The target was probable prefoldin subunit 1 from Schizosaccharomyces, possibly represented by a single domain. The site lay on helical segments near the two ends of its chain, and the binder was a 112-residue nanobody (VHH).

Target sequence: MQNLASQIQEKAVDSQQQLRTIMVQIAAKERALKISELAKKELEDVGEDKAVYTSLGKMFMKSDLASVRTHLDAEMASLREDIEALQKKQTYHETTASNAEQHLQKIKESIS

Starting nanobody sequence: EVQLVESGGGLVQAGGSLRLSCVASGIPISDMIVAWYRQPPGNERDWVATIIENKVAYADSVKGRFTVSRDNAKNTLYLQMNSLEPEDTATYYCWDLLRNIWGQGTLVTVSS

Co-folded model of the target and the binder:
Amino acid sequence: MQNLASQIQEKAVDSQQQLRTIMVQIAAKERALKISELAKKELEDVGEDKAVYTSLGKMFMKSDLASVRTHLDAEMASLREDIEALQKKQTYHETTASNAEQHLQKIKESIS
Amino acid sequence: EVQLVESGGGLVQAGGSLRLSCVASGIPISDMIVAWYRQPPGNERDWVATIIENKVAYADSVKGRFTVSRDNAKNTLYLQMNSLEPEDTATYYCWDLLRNIWGQGTLVTVSS
Repeated sequence: MQNLASQIQEKAVDSQQQLRTIMVQIAAKERALKISELAKKELEDVGEDKAVYTSLGKMFMKSDLASVRTHLDAEMASLREDIEALQKKQTYHETTASNAEQHLQKIKESIS
Repeated sequence: EVQLVESGGGLVQAGGSLRLSCVASGIPISDMIVAWYRQPPGNERDWVATIIENKVAYADSVKGRFTVSRDNAKNTLYLQMNSLEPEDTATYYCWDLLRNIWGQGTLVTVSS
């Protein structure tokens, strides 16, 4: 039979596991965002008339410069939104884990 | 927005009884881990009781005198306080552990 303190500890452990996953996800999206930023900067050095290629699986498709810029801007916006949502989840789990640990200590102090 | 509102505090003579209410809004109270805390005048907040699902734990100082119950239909948590002593004089708060949300508190004064 699981007691109440064990249930609170499970919440703390679950939130700590979520934090590890969220941190990995944020790092991956930050790397993708940086790659997109560098690609956009490289396109600023390329003339308007030059063709660029985009990857589609293991194939490359010729695209005009305006289409590539639009795709990068959309991808960067999407990545920023994802990071903001993950940061909100990160704050939630940091709060939950901290509260659970502090509350467990209060319980131990009040029943021993 | 998640909110907790306590009510039911007042003046009561030693040996008397009082029932406090904590009304939740924003999410079902059954999805919360809720605790009662109390802050005696000039002192720190002390833990009183915690409820998770159907399990309740009580501080030794109130065990046998205080009872926590929950009415999911009214989204309300109750603290039934019996055999009140002057040492029970405090502002009573309910707290959502997962979200770190406190109510405004309700004052209980136990006179001799």

Residues were numbered sequentially along each chain, without an antibody numbering scheme. All structures and binding effects were computational predictions, not experimental measurements. Each mutant was compared with the parent sequence, the best design up to that point. Mutations always refer to the nanobody.

## Mutant 1: K55T

Versus the parent sequence, K55T was predicted to bind about equally well. In CDR2, K55 had only grazed target N3, L4 and Q7, while threonine rested against L4. This small nonpolar contact apparently added little, and lysine was kept.

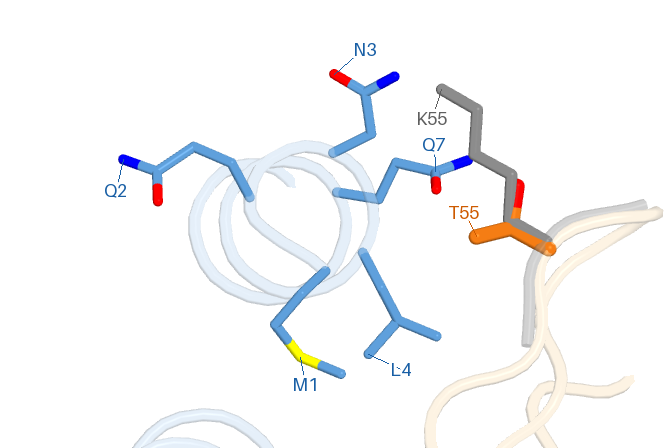
K55T beside target N3, L4 and Q7, with the old side chain gray, the new one orange and target residues blue, as in all close-ups. Only one of the repeated predictions is pictured each time, with dashes for its possible hydrogen bonds; the text goes by what most predictions agree on, which may be fewer bonds.

## Mutant 2: W95N

Predicted affinity following W95N fell sharply. W95 in CDR3 had lain against target N99 and H103, and the mutant could not be docked with confidence. A small amide probably could not replace the broad indole surface, so tryptophan stayed.

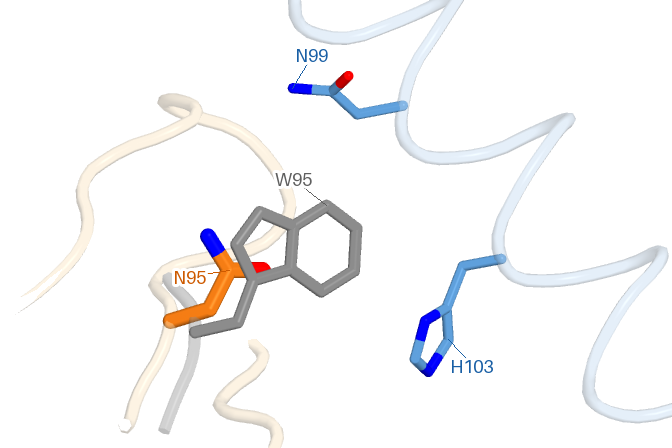
W95N with target N99 and H103.

## Mutant 3: L97Y

L97Y was computed to be strongly unfavorable. In CDR3, L97 had nestled against target N99, A100 and H103 while its backbone hydrogen-bonded to N99. The mutant had no reliable binding mode, perhaps because a rigid ring was too large for this space, and it was discarded.

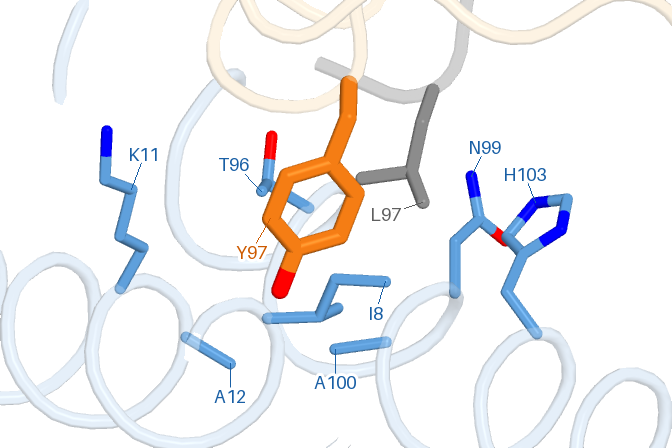
L97Y with target I8, N99, A100 and H103.

## Mutant 4: I33M

With I33M in place, the modelled binder plausibly bound about the same. Both side chains at this CDR1 position touched target K11, suggesting that either could cover the lysine's aliphatic stem. Isoleucine remained.

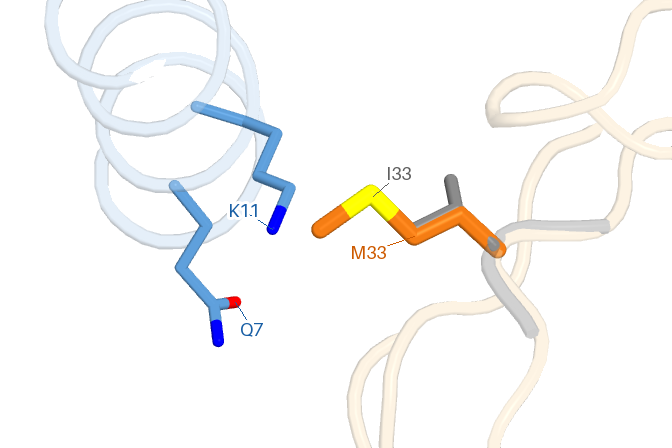
I33M with target Q7 and K11.

## Mutant 5: L97H

The predicted interface after L97H was less stable. Histidine preserved leucine's contacts, reached target I8, and added hydrogen bonds to target H103 and the A100 backbone. However, nanobody Y37 and W47 both lost contact with H103, although W47 gained target K106. The new bonds seemingly did not compensate for that disturbance, and leucine was kept.

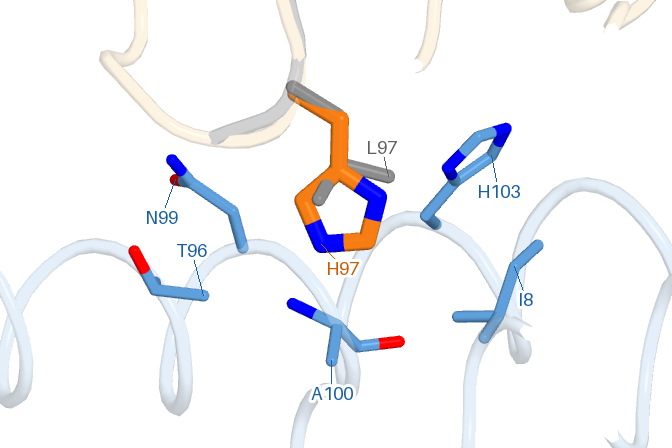
L97H with target I8, N99, A100 and H103.

## Mutant 6: L98H and R99Y

Versus the parent sequence, L98H with R99Y was predicted to bind better. In CDR3, L98 had offered a backbone hydrogen bond to target T96, and R99 had scarcely reached target Y92. H98 hydrogen-bonded to both residues, the H98 and Y99 rings leaned on Y92, and nanobody L97 gained contact with T96. Aromatic and polar groups likely suited this hydroxyl-bearing patch, although the mutations' separate shares were unresolved. Both were carried forward.

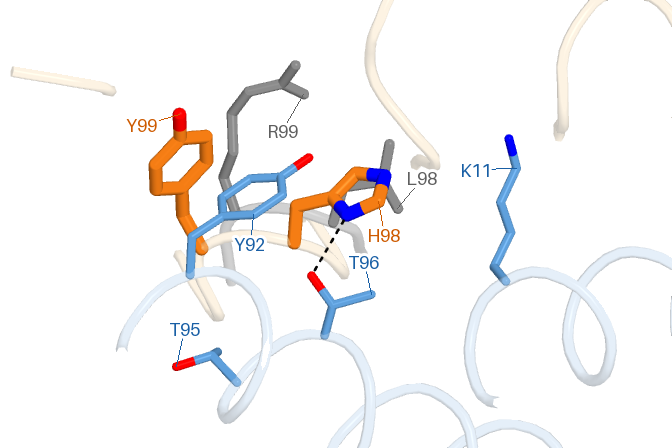
L98H and R99Y with target Y92, T95 and T96.

## Mutant 7: K55S

Computed affinity following K55S increased. Where lysine had brushed target L4 and Q7, serine hydrogen-bonded to N3 and Q7 and sat against L4. Nanobody W47 also gained target K106, and I52 gained target K11. A small hydroxyl appeared to fit between the amides; threonine, tested in an earlier parent, had not formed these bonds. K55S was adopted.

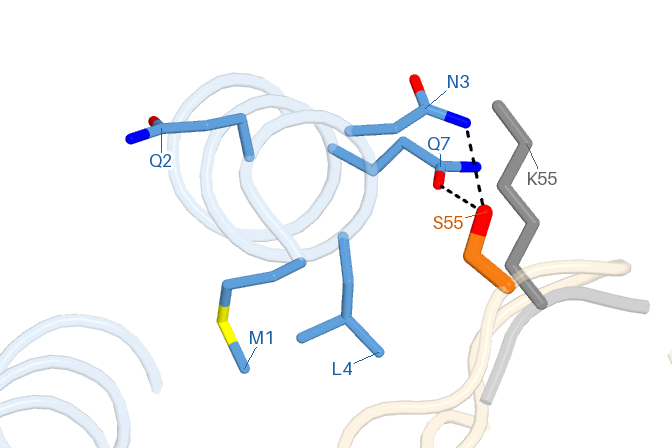
K55S with target N3, L4 and Q7.

## Mutant 8: L97I

L97I was predicted to be unfavorable. Isoleucine retained target N99 and A100 but lost leucine's contacts with T96 and H103, and nanobody W47 lost target K106. Branching nearer the backbone probably shortened the side chain's reach, so shape seemed to matter as well as hydrophobicity. L97 stayed.

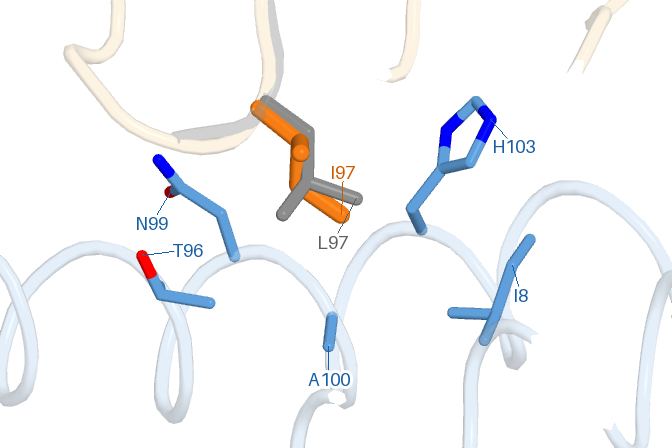
L97I with target T96, N99, A100 and H103.

## Mutant 9: T50N and Y99R

With T50N and Y99R in place, the binder was expected to bind far worse. T50 in CDR2 had touched target L4 and hydrogen-bonded to target H103, while Y99 had rested on target Y92. No dependable complex emerged. Since earlier designs had docked with R99, T50N was the likelier cause, but it was not tested alone. Neither mutation was retained.

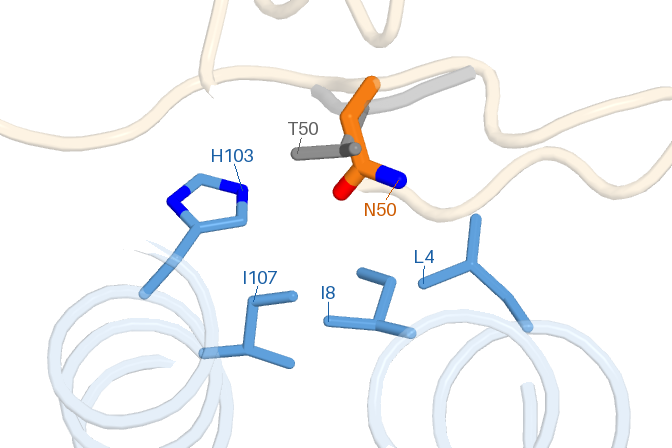
T50N, with the mutant laid onto the earlier design's pose, near target L4, I8, H103 and I107.

## Mutant 10: L97N

The modelled interface after L97N was far less stable. Leucine had spanned target T96, N99, A100 and H103, whereas the asparagine mutant could not be placed with confidence. A similarly branched but polar group was probably a poor fit for this snug space, and it was rejected.

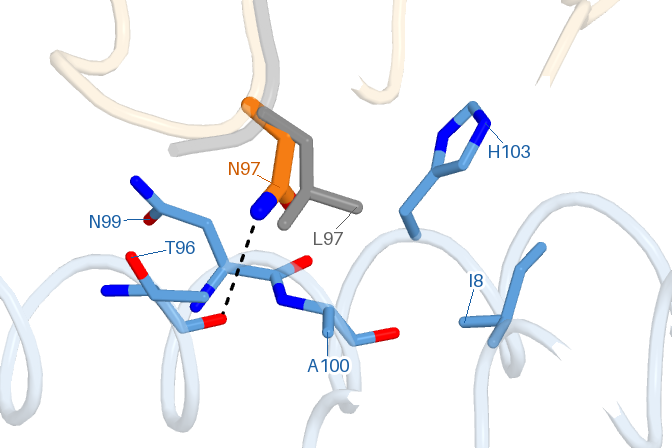
L97N with target T96, N99, A100 and H103.

## Mutant 11: E53H and A57W

Versus the parent sequence, E53H with A57W was predicted to bind far worse. In CDR2, E53 had skimmed target Q7, and H53 made no lasting contact. W57 touched target L4 and Q7 in place of alanine's M1 and L4. Nanobody S55 lost L4 and its bond to Q7, and I52 lost target K11, while framework E44 and R45 engaged target K106 and W47 reached L4. The bulky indole may have shifted the binder, though its effect was not isolated. Both mutations were dropped.

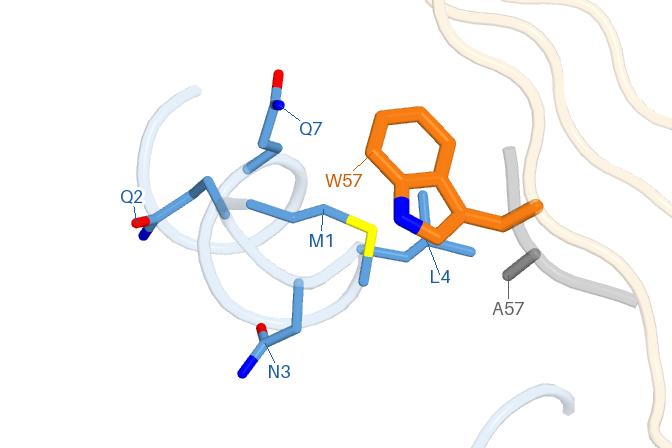
A57W with target M1, L4 and Q7.

## Mutant 12: Y58M

Predicted affinity following Y58M was essentially maintained. Tyrosine and methionine at this CDR2 position each came only marginally close to target I111, consistent with a peripheral role. The parent sequence was unchanged.

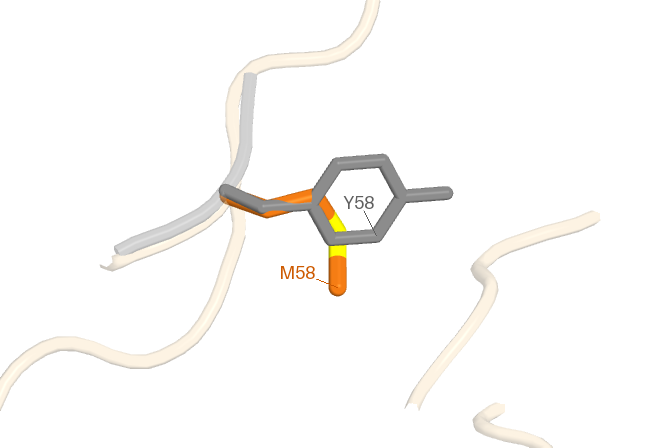
Y58M, with no target residue close enough to be drawn.

## Mutant 13: Y99W

Y99W was computed to be unfavorable. Tryptophan lay against target Y92 as tyrosine had, gaining no new partner, while nanobody W47 lost target K106. The local contacts did not explain the decline. Tyrosine was retained.

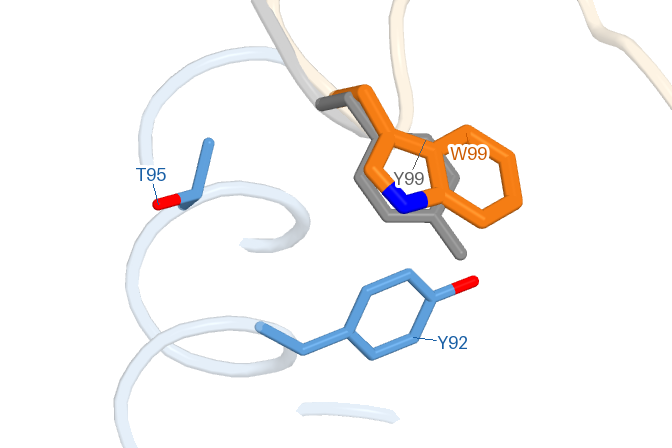
Y99W with target Y92 and T95.

## Mutant 14: I52T

With I52T in place, the modelled binder plausibly bound worse. I52 in CDR2 had covered target L4, Q7 and K11. Threonine kept L4 and hydrogen-bonded to Q7, but it missed K11, and nanobody S55 lost its own bond to Q7. Nonpolar coverage was apparently given up for a relocated hydrogen bond, and I52 stayed.

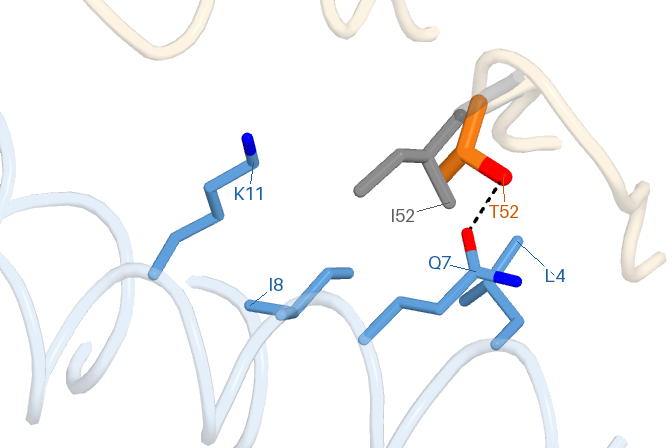
I52T with target L4, Q7, I8 and K11.

## Mutant 15: I51L

The predicted interface after I51L was about as stable as before. I51 in CDR2 had hardly met target L4, and leucine made no persistent contact. Neighboring I52 gained target I8 without evident benefit, and the mutation was not kept.

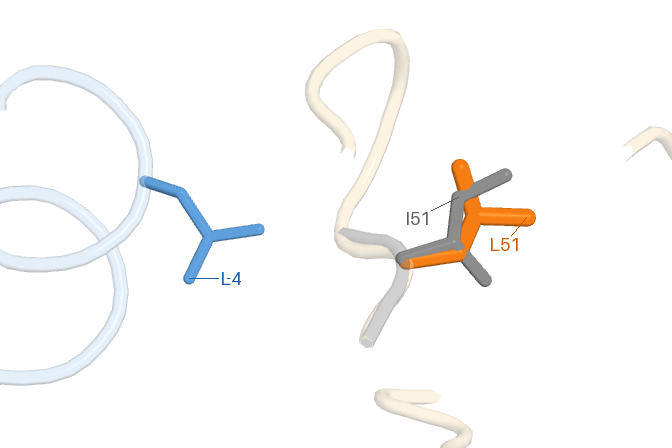
I51L with target L4.

## Mutant 16: I52D

Versus the parent sequence, I52D was predicted to bind worse. Of isoleucine's partners, aspartate retained target L4 but not Q7 or K11, and nanobody W47 lost target K106. No salt bridge to K11 formed, suggesting again that this position needed nonpolar surface. The mutant was set aside.

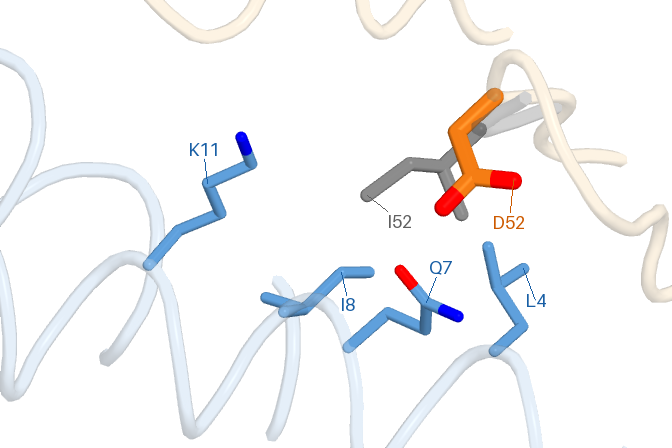
I52D with target L4, Q7, I8 and K11.

## Mutant 17: H98T

Computed affinity following H98T decreased greatly. Threonine still touched target Y92 and made a backbone hydrogen bond to T96, but histidine's bond to Y92 disappeared. Farther away, nanobody W47, I52 and S55 lost their links to target K106, K11 and Q7, respectively, while R45 and N100 formed new contacts. The imidazole's reach may have helped set the binder's orientation, and H98 was retained.

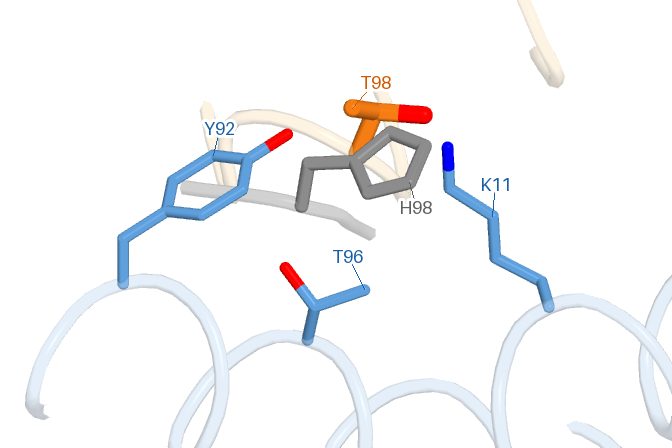
H98T with target K11, Y92 and T96.

## Mutant 18: I33L and I52F

I33L with I52F was predicted to be unfavorable. Position 33 moved from target K11 to I8, and F52 kept target Q7 and K11 but lost L4. Nanobody A57 also lost L4, and H98 exchanged its hydrogen bonds to target Y92 and T96 for a bond to K11. Reshaping this hydrophobic pair seemed to misalign CDR3, though neither mutation could be blamed individually. Both were discarded.

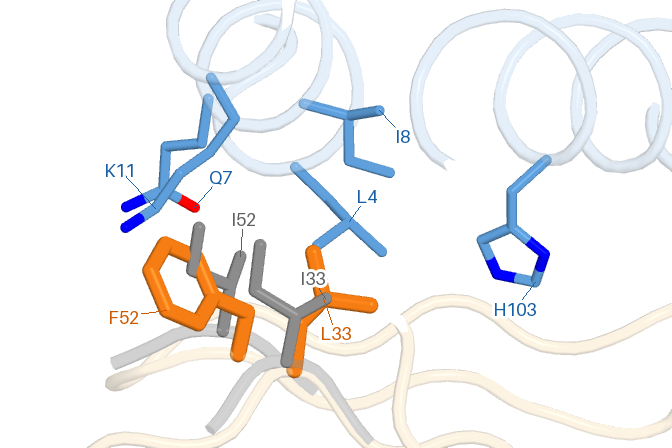
I33L and I52F with target L4, Q7, I8 and K11.

## Mutant 19: N100D

With N100D in place, the modelled binder plausibly bound better. In CDR3, N100 had rested against target N99, whereas aspartate only grazed target T95 and N99. Nanobody I52 gained target I8, but that contact had also appeared with I51L without benefit, so the contacts left the improvement unexplained. N100D was carried forward.

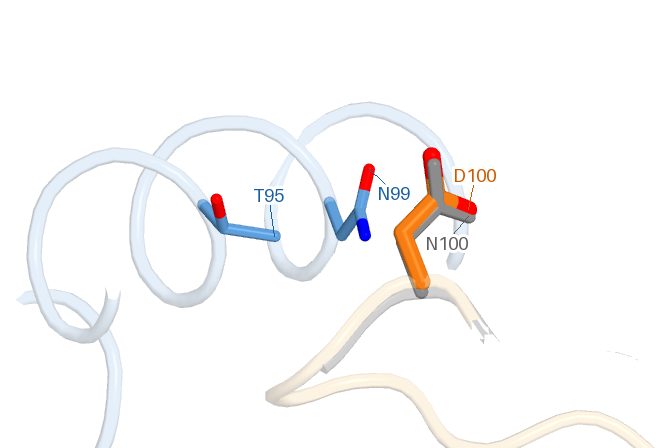
N100D with target T95 and N99.

## Final design and target preferences

The best design combined K55S, L98H, R99Y and N100D. Its interface was modelled with confidence, and it was predicted to bind far better than the starting nanobody.

Final nanobody sequence: EVQLVESGGGLVQAGGSLRLSCVASGIPISDMIVAWYRQPPGNERDWVATIIENSVAYADSVKGRFTVSRDNAKNTLYLQMNSLEPEDTATYYCWDLHYDIWGQGTLVTVSS

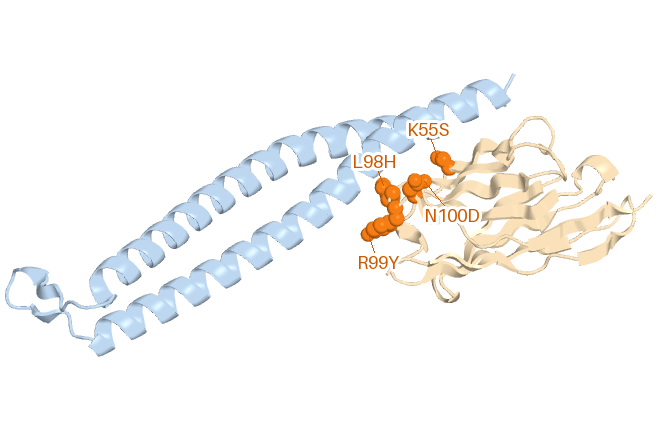
The final complex, with the target pale blue, the nanobody pale orange and side chains differing from the start shown as orange spheres.

At the center of the site, the predictions favored tryptophan at nanobody position 95 and leucine at 97 against target N99 and H103, with nanobody Y37 and T50 hydrogen-bonding to H103. Every replacement tried at 97, whether aromatic, polar or differently branched, lowered predicted binding. Target Y92 and T96 were best served by a hydrogen-bonding histidine at 98 and a tyrosine at 99. Aspartate was preferred to asparagine at 100, for unclear reasons.

Along the target's N-terminal helix, the predictions favored isoleucine at 52 across L4, Q7, I8 and K11, serine at 55 bonding to N3 and Q7, and alanine retained at 57. Nanobody W47 and D60, never varied, held the target's C-terminal end. Positions 33, 51 and 58 tolerated the hydrophobic swaps tested singly.

The predictions argued against small polar residues at 52 and 95, threonine at 98, tryptophan at 99 and, less certainly, asparagine at 50 or bulk at 57. New hydrogen bonds did not help when they displaced existing contacts.